# Fitting a minibinder to a peptidase-domain helix, change by change

A tryptophan sits on a leucine-rich helix near the end of our target, a peptidase S24/S26A/S26B/S26C domain-containing protein from unclassified Elusimicrobiota. That helix and nearby loops form the site for a 68-residue helical minibinder. All structures and binding effects here come from computation, not experiment.

Target sequence: MKVFRLEGSSMLPLFRPGQAVAVAPGRPGAGDCAVYVYGGRNLLHRVAEVCPGGAVFVDDAGRLEPHYVSWAEVRGTVLGGGPLAAGLPGLWYARLRRALYAANPFN

Starting binder: MSLLELVARLMAEVFGGEPEEFYEKLKRAFEKWLESLPPEARERVGEEFLEYFPELREAYRKVMNREQ

Folding the sequences together gives this model.
Amino acid sequence: MKVFRLEGSSMLPLFRPGQAVAVAPGRPGAGDCAVYVYGGRNLLHRVAEVCPGGAVFVDDAGRLEPHYVSWAEVRGTVLGGGPLAAGLPGLWYARLRRALYAANPFN
Amino acid sequence: MSLLELVARLMAEVFGGEPEEFYEKLKRAFEKWLESLPPEARERVGEEFLEYFPELREAYRKVMNREQ
Repeated sequence: MKVFRLEGSSMLPLFRPGQAVAVAPGRPGAGDCAVYVYGGRNLLHRVAEVCPGGAVFVDDAGRLEPHYVSWAEVRGTVLGGGPLAAGLPGLWYARLRRALYAANPFN
Repeated sequence: MSLLELVARLMAEVFGGEPEEFYEKLKRAFEKWLESLPPEARERVGEEFLEYFPELREAYRKVMNREQ
């Protein structure tokens, strides 16, 4: 288990900027959050879809386009963040949040 | 506390306002999202969703009855 220090606000409110987050080895499933390398940086976001060779990642705030990451670049699965940070509840939370945002065009 | 209540609280934090304001908005967002799915996937996906958010069952039934 390693510790990752989160930068940025793209996973608020579940994870805060500067928060130290525990990361376990292993592949995340859909709805889990994970640490991965993308563009030479370590990022923490949520798995939207699992594929044979990797996963599609999204941030909860919707600031980045969904992007594919091979398993070679995934560093581990995030522990903690409460019941909406992982699994199917997490996946559905992220989908509800996105749907609510789309229903409110005057954000 | 239910998962739907937790979501309502988080949405109030993200968008501002009180959690009570979000229940109808979440129901509407769920209805629209479910309607956006291919018709053949709605029952399977919706029933799986309701395992975690049973309070949305009335909204689910409203969508599925309009499809019949």

The binder's first helix lies across target P13, L84 and Y93, while its second and third meet W92, L96 and L100. Each trial alters the binder and is compared with the working design, the best so far.

## 1. What does F15Y do in the first helix?

Result: It is predicted to be severely damaging. Binder F15 rests against target L100 and Y101, whereas tyrosine only grazes L12 and R97. Binder L10 and M11 also lose target Y93, suggesting that the added hydroxyl shifts the helix.

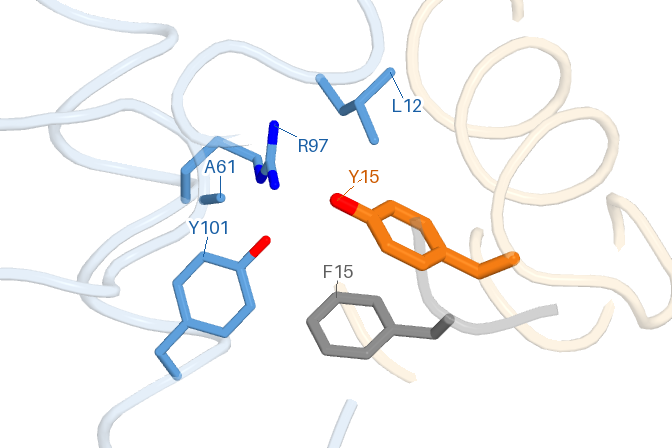
F15Y near target L12, A61, R97 and Y101, old binder overlaid on the new pose, with the old side chain gray, the new orange and target residues blue. Only one of the repeated predictions is pictured each time, with dashes for its possible hydrogen bonds; a bond that most other predictions lack is treated as absent in the text.

## 2. How does V7I fare in the first helix?

Result: The predicted damage is large. Valine fits against target L84 and Y93, but with isoleucine the binder cannot be placed reliably. There may be no room for another carbon.

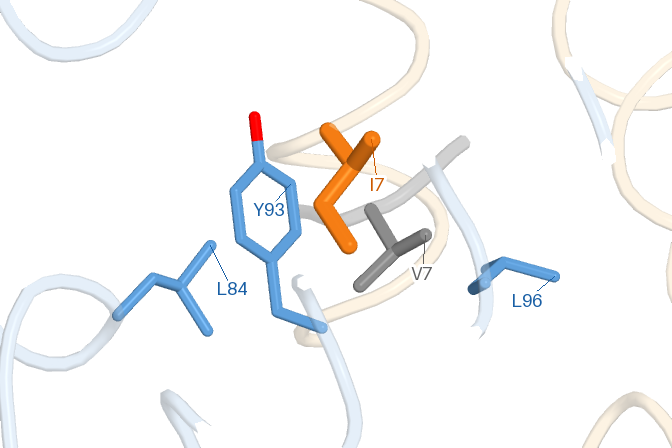
V7I with target L84, Y93 and L96.

## 3. What about E24R in the second helix?

Result: This charge reversal is predicted to be damaging. Neither side chain touches the target consistently. First-helix contacts rearrange, but they do not reveal the cause.

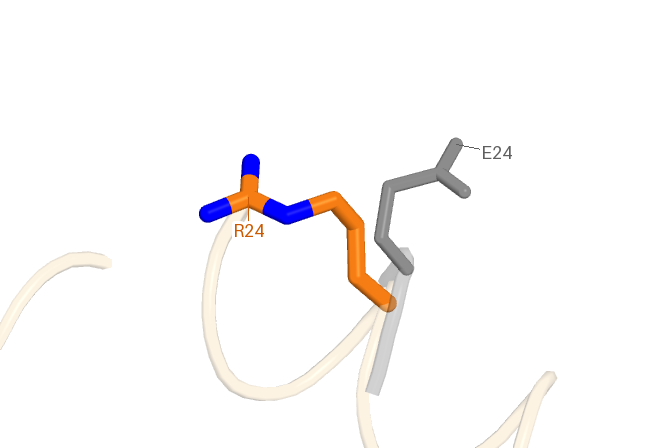
E24R, old binder overlaid on the new pose, with no target residue close enough to draw.

## 4. What follows from E13F in the first helix?

Result: It is predicted to be tolerated, with no clear gain, and is not kept. Phenylalanine retains the contact with target P13 but gives up the salt bridge to R16, so that charge pair appears dispensable here.

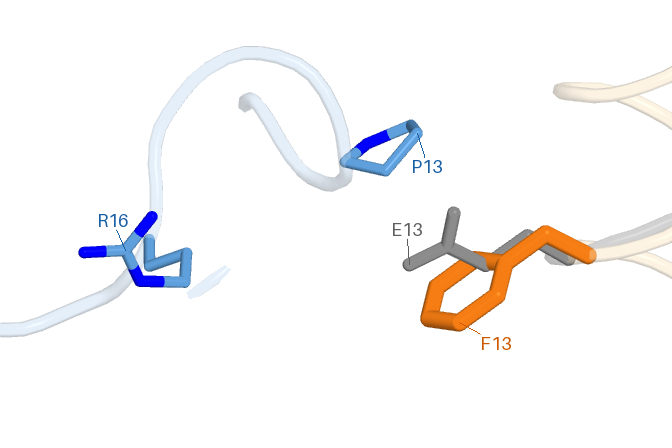
E13F with target P13 and R16.

## 5. How does L26R fare in the second helix?

Result: Predictions make it very damaging. Leucine lightly touches target L96 and L100, and arginine leaves the binding pose uncertain. A charge probably suits these oily surroundings poorly.

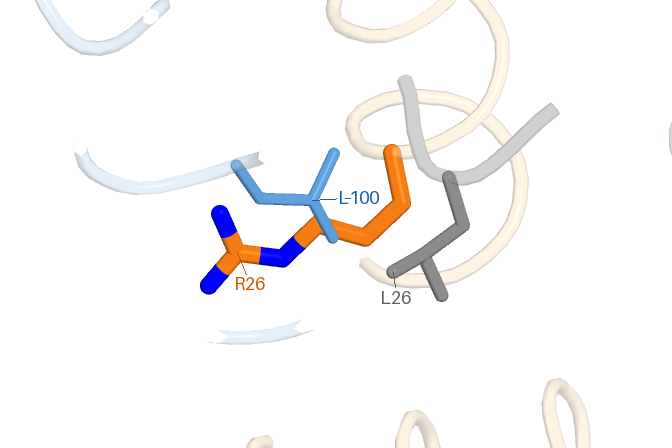
L26R with target L100.

## 6. What if F15Y comes with A41E in the third helix?

Result: The pair is predicted to be severely damaging. Binder F15 normally meets target L100 and Y101, A41 has no steady partner, and the variant has no dependable pose. F15Y was already costly alone, so this says little about A41E.

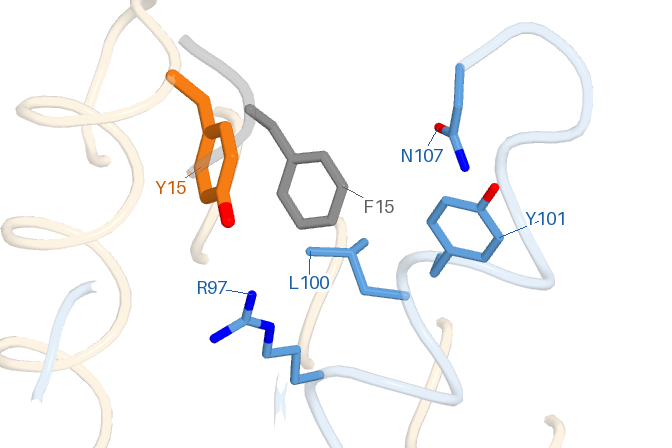
F15Y near target R97, L100, Y101 and N107, with the variant overlaid on the earlier pose.

## 7. What do F49M and A59N do in the third and fourth helices?

Result: Together they are predicted to be advantageous, and both enter the working design. Methionine keeps phenylalanine's contacts with target W92 and L96, while position 59 stays off the interface. Binder L26 settles against target L100, and F15 trades L100 for F106. Flexible methionine may ease the fit, but neither change is isolated.

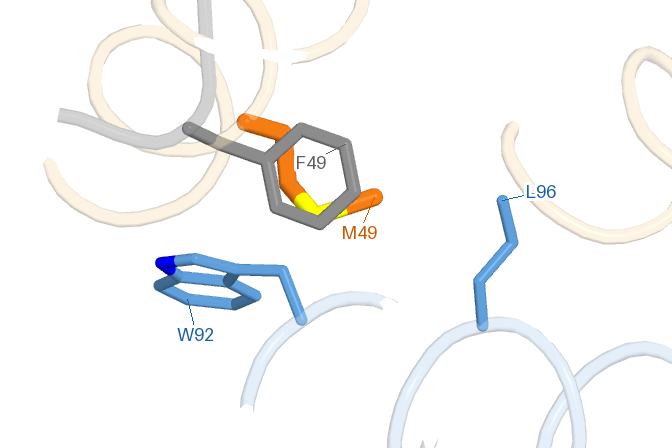
F49M with target W92 and L96.

## 8. How does F15Y fare alongside M49 and N59?

Result: Here it is predicted to be advantageous, and it is kept. The ring moves from target Y101 and F106 to L12, while binder M11 gains target P13 and V14 gains L12. The change that hurt in trial 1 now helps, perhaps because the adjusted interface accommodates its hydroxyl.

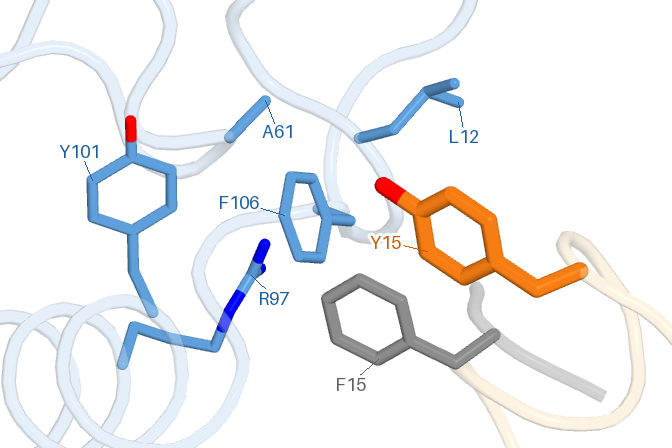
F15Y with target L12, A61, R97, Y101 and F106.

## 9. What happens with Y15Q and the reversal M49F?

Result: Heavy damage is predicted. Glutamine loses target L12 and only brushes Y101 and N107, while F49 still meets W92 and L96. Binder L3 also releases target P83 and L84. Either the missing ring at 15 or the restored ring at 49 could be responsible.

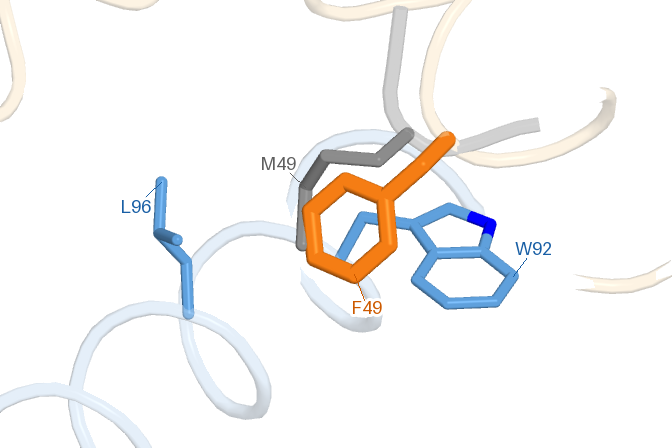
M49F with target W92 and L96.

## 10. What does F30I do in the second helix?

Result: It is predicted to be tolerated, about level with the working design, which stays. Isoleucine meets target L96 more fully than phenylalanine does, but first-helix contacts are both gained and lost. A ring seems unnecessary here.

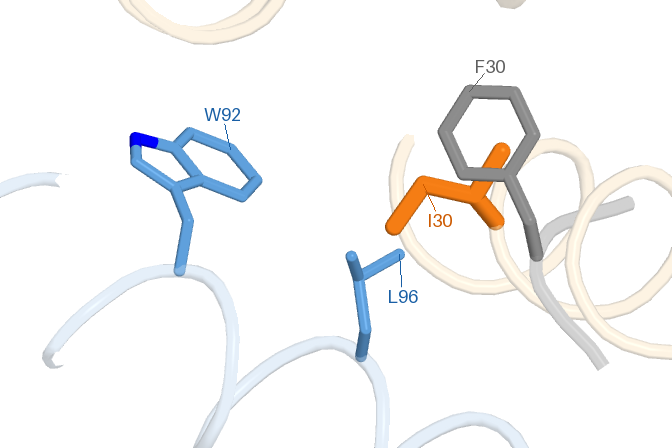
F30I with target W92 and L96.

## 11. How do L3V and V14T fare in the first helix?

Result: They are predicted to be strongly damaging. V3 keeps target L84 but loses P83, and T14 keeps L12 but loses P13. The salt bridge to target R16 also disappears. Shortening one side chain and making the other polar plausibly weakens hydrophobic packing, though their shares are unknown.

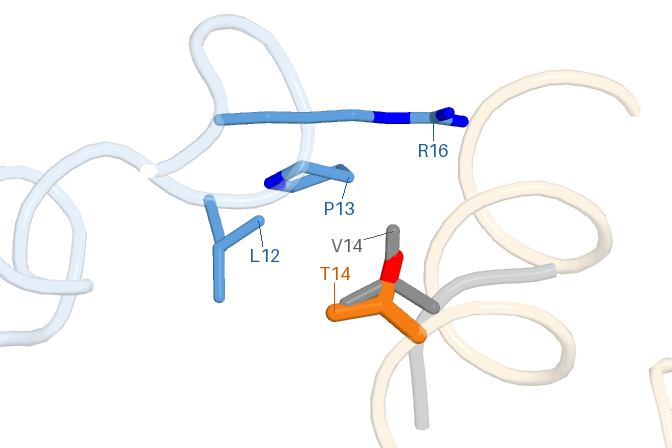
V14T with target L12, P13 and R16.

## 12. What about A29N in the second helix?

Result: This change is predicted to be very damaging. Alanine nestles against target A99 and L100, while asparagine keeps only A99. A larger, polar group probably fits badly where the helices approach closely.

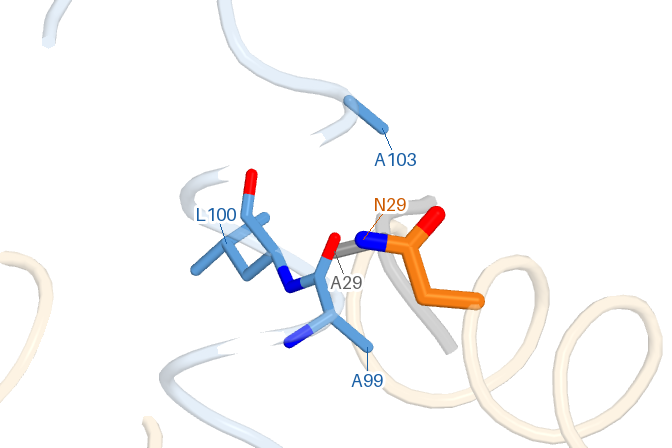
A29N with target A99, L100 and A103.

## 13. What do M11Q and M49K do together?

Result: Severe damage is predicted, and no trustworthy pose emerges. Binder M11 had covered target P13, R97 and L100, and M49 had covered W92 and L96. Burying an amide or a charge there is probably costly, but the two effects cannot be separated.

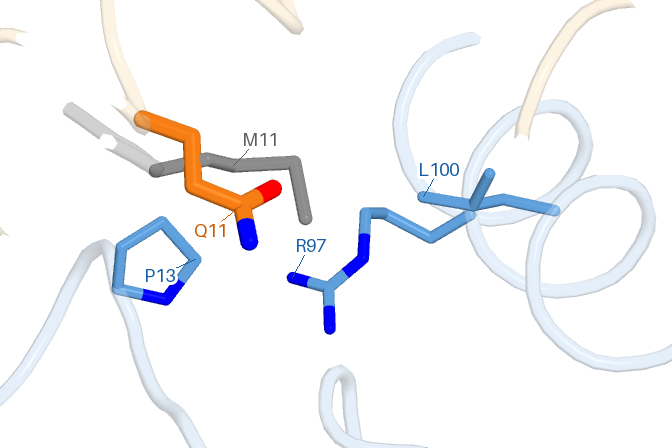
M11Q near target P13, R97 and L100, with the variant overlaid on the earlier pose.

## 14. How do L3K and K32F fare in the first two helices?

Result: The combination is predicted to be highly damaging. Leucine's contacts with target P83 and L84 dwindle to a light touch of lysine on L84. F32 sits more firmly against target A103 than K32 did. The loss at position 3 may outweigh that gain, though neither is tested alone.

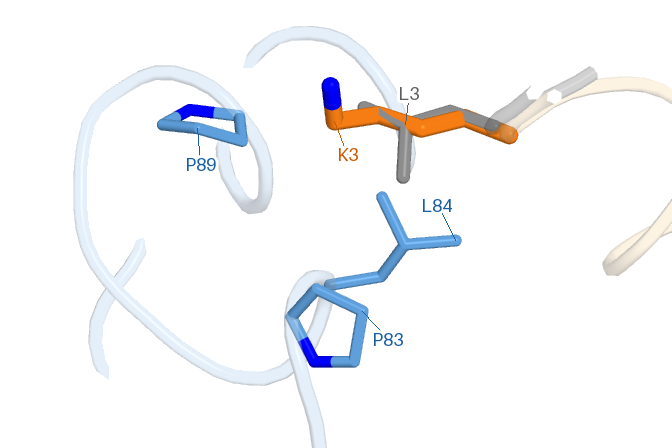
L3K with target P83, L84 and P89.

## 15. What follows from L10V in the first helix?

Result: It is predicted to be badly damaging. Valine keeps target P13 and adds Y93, but binder M11 loses target P13, and V14 and Y15 lose L12. The shorter, branched side chain may reseat the helix at its neighbours' expense.

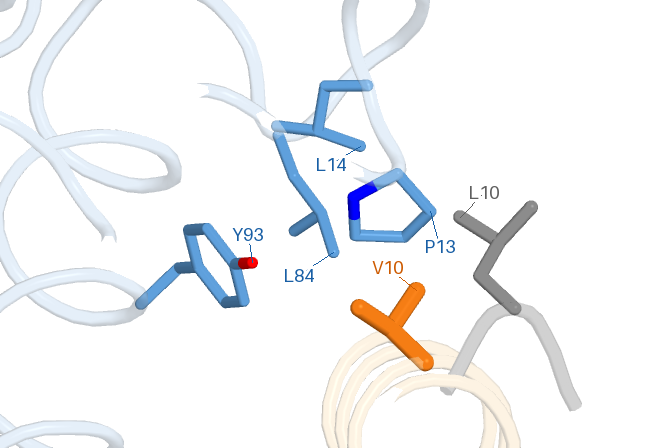
L10V with target P13, L14, L84 and Y93.

## 16. What does F30W do in the second helix?

Result: The predicted effect is severely damaging. Phenylalanine just reaches target L96, and with tryptophan the pose becomes unreliable. Since isoleucine is tolerated, excess bulk is a likely explanation.

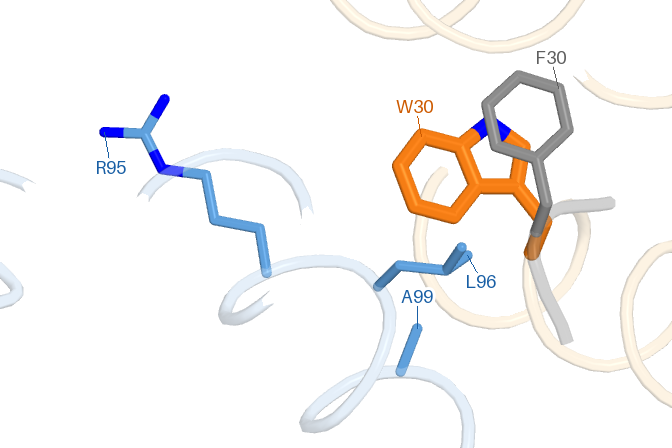
F30W near target R95, L96 and A99, with the variant overlaid on the earlier pose.

## 17. What if L10V is paired with E13K?

Result: They are predicted to be strongly damaging. V10 again meets target P13 and Y93, while K13 loses the salt bridge to R16 and finds no steady partner. Like charges may repel, but L10V alone already does heavy damage.

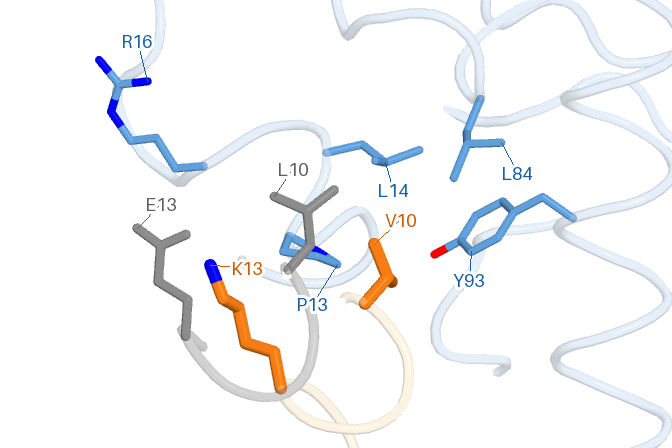
L10V and E13K with target P13, L14, R16, L84 and Y93.

## 18. How does A41E fare on its own?

Result: It is predicted to be advantageous and joins the working design. Neither residue at this third-helix position contacts the target steadily, though binder L56 gains target L96. The effect may be indirect, and the contacts leave it largely unexplained.

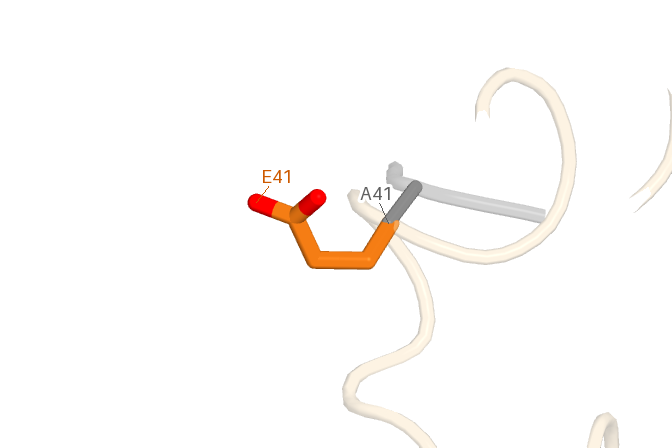
A41E, with no target residue close enough to draw.

## 19. What does E48W do in the third helix?

Result: Large damage is predicted. Glutamate lies against target W92, whereas tryptophan leaves the binder without a convincing placement. A second bulky ring may crowd this spot.

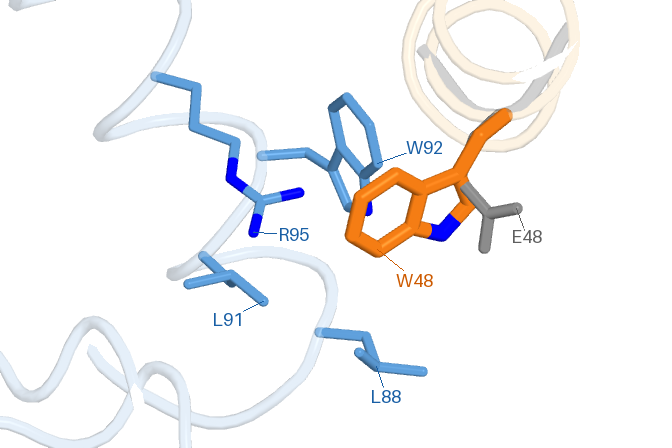
E48W near target L88, L91, W92 and R95, with the variant overlaid on the earlier pose.

## What this target wants

The best design carries F15Y, A41E, F49M and A59N. It is predicted to be far better than the start, with a confidently modelled interface.

Final binder: MSLLELVARLMAEVYGGEPEEFYEKLKRAFEKWLESLPPEERERVGEEMLEYFPELRENYRKVMNREQ

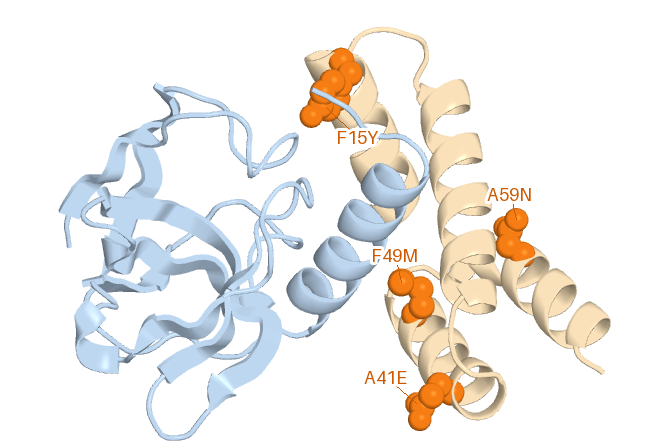
The final complex, target pale blue and binder pale orange, with side chains that differ from the start as orange spheres.

The predictions favor closely fitted hydrophobic side chains over two patches. Along the first helix, binder L3, V7, L10, M11 and V14 cover target P83, L84, Y93, P13 and L12. Y15 meets target L12 and F106 and, in the final model, hydrogen-bonds to R97, but tyrosine is favored only once M49 and N59 are present. Binder E13's salt bridge to target R16 appears optional.

On the target helix, W92 is surrounded by binder W33, V45, E48, M49, Y52 and F53, while L26 and A29 cover target L100. The models favor leucine at 26, small alanine at 29, phenylalanine or isoleucine at 30, and methionine at 49 together with N59. Away from the interface, they prefer glutamate at 24 and 41.

The predictions argue against extra bulk at 7, 30 and 48, shortening L10, and polar or charged replacements at 26 and 29. Paired changes suggest similar caution about polarity at 3, 11, 14 and 49.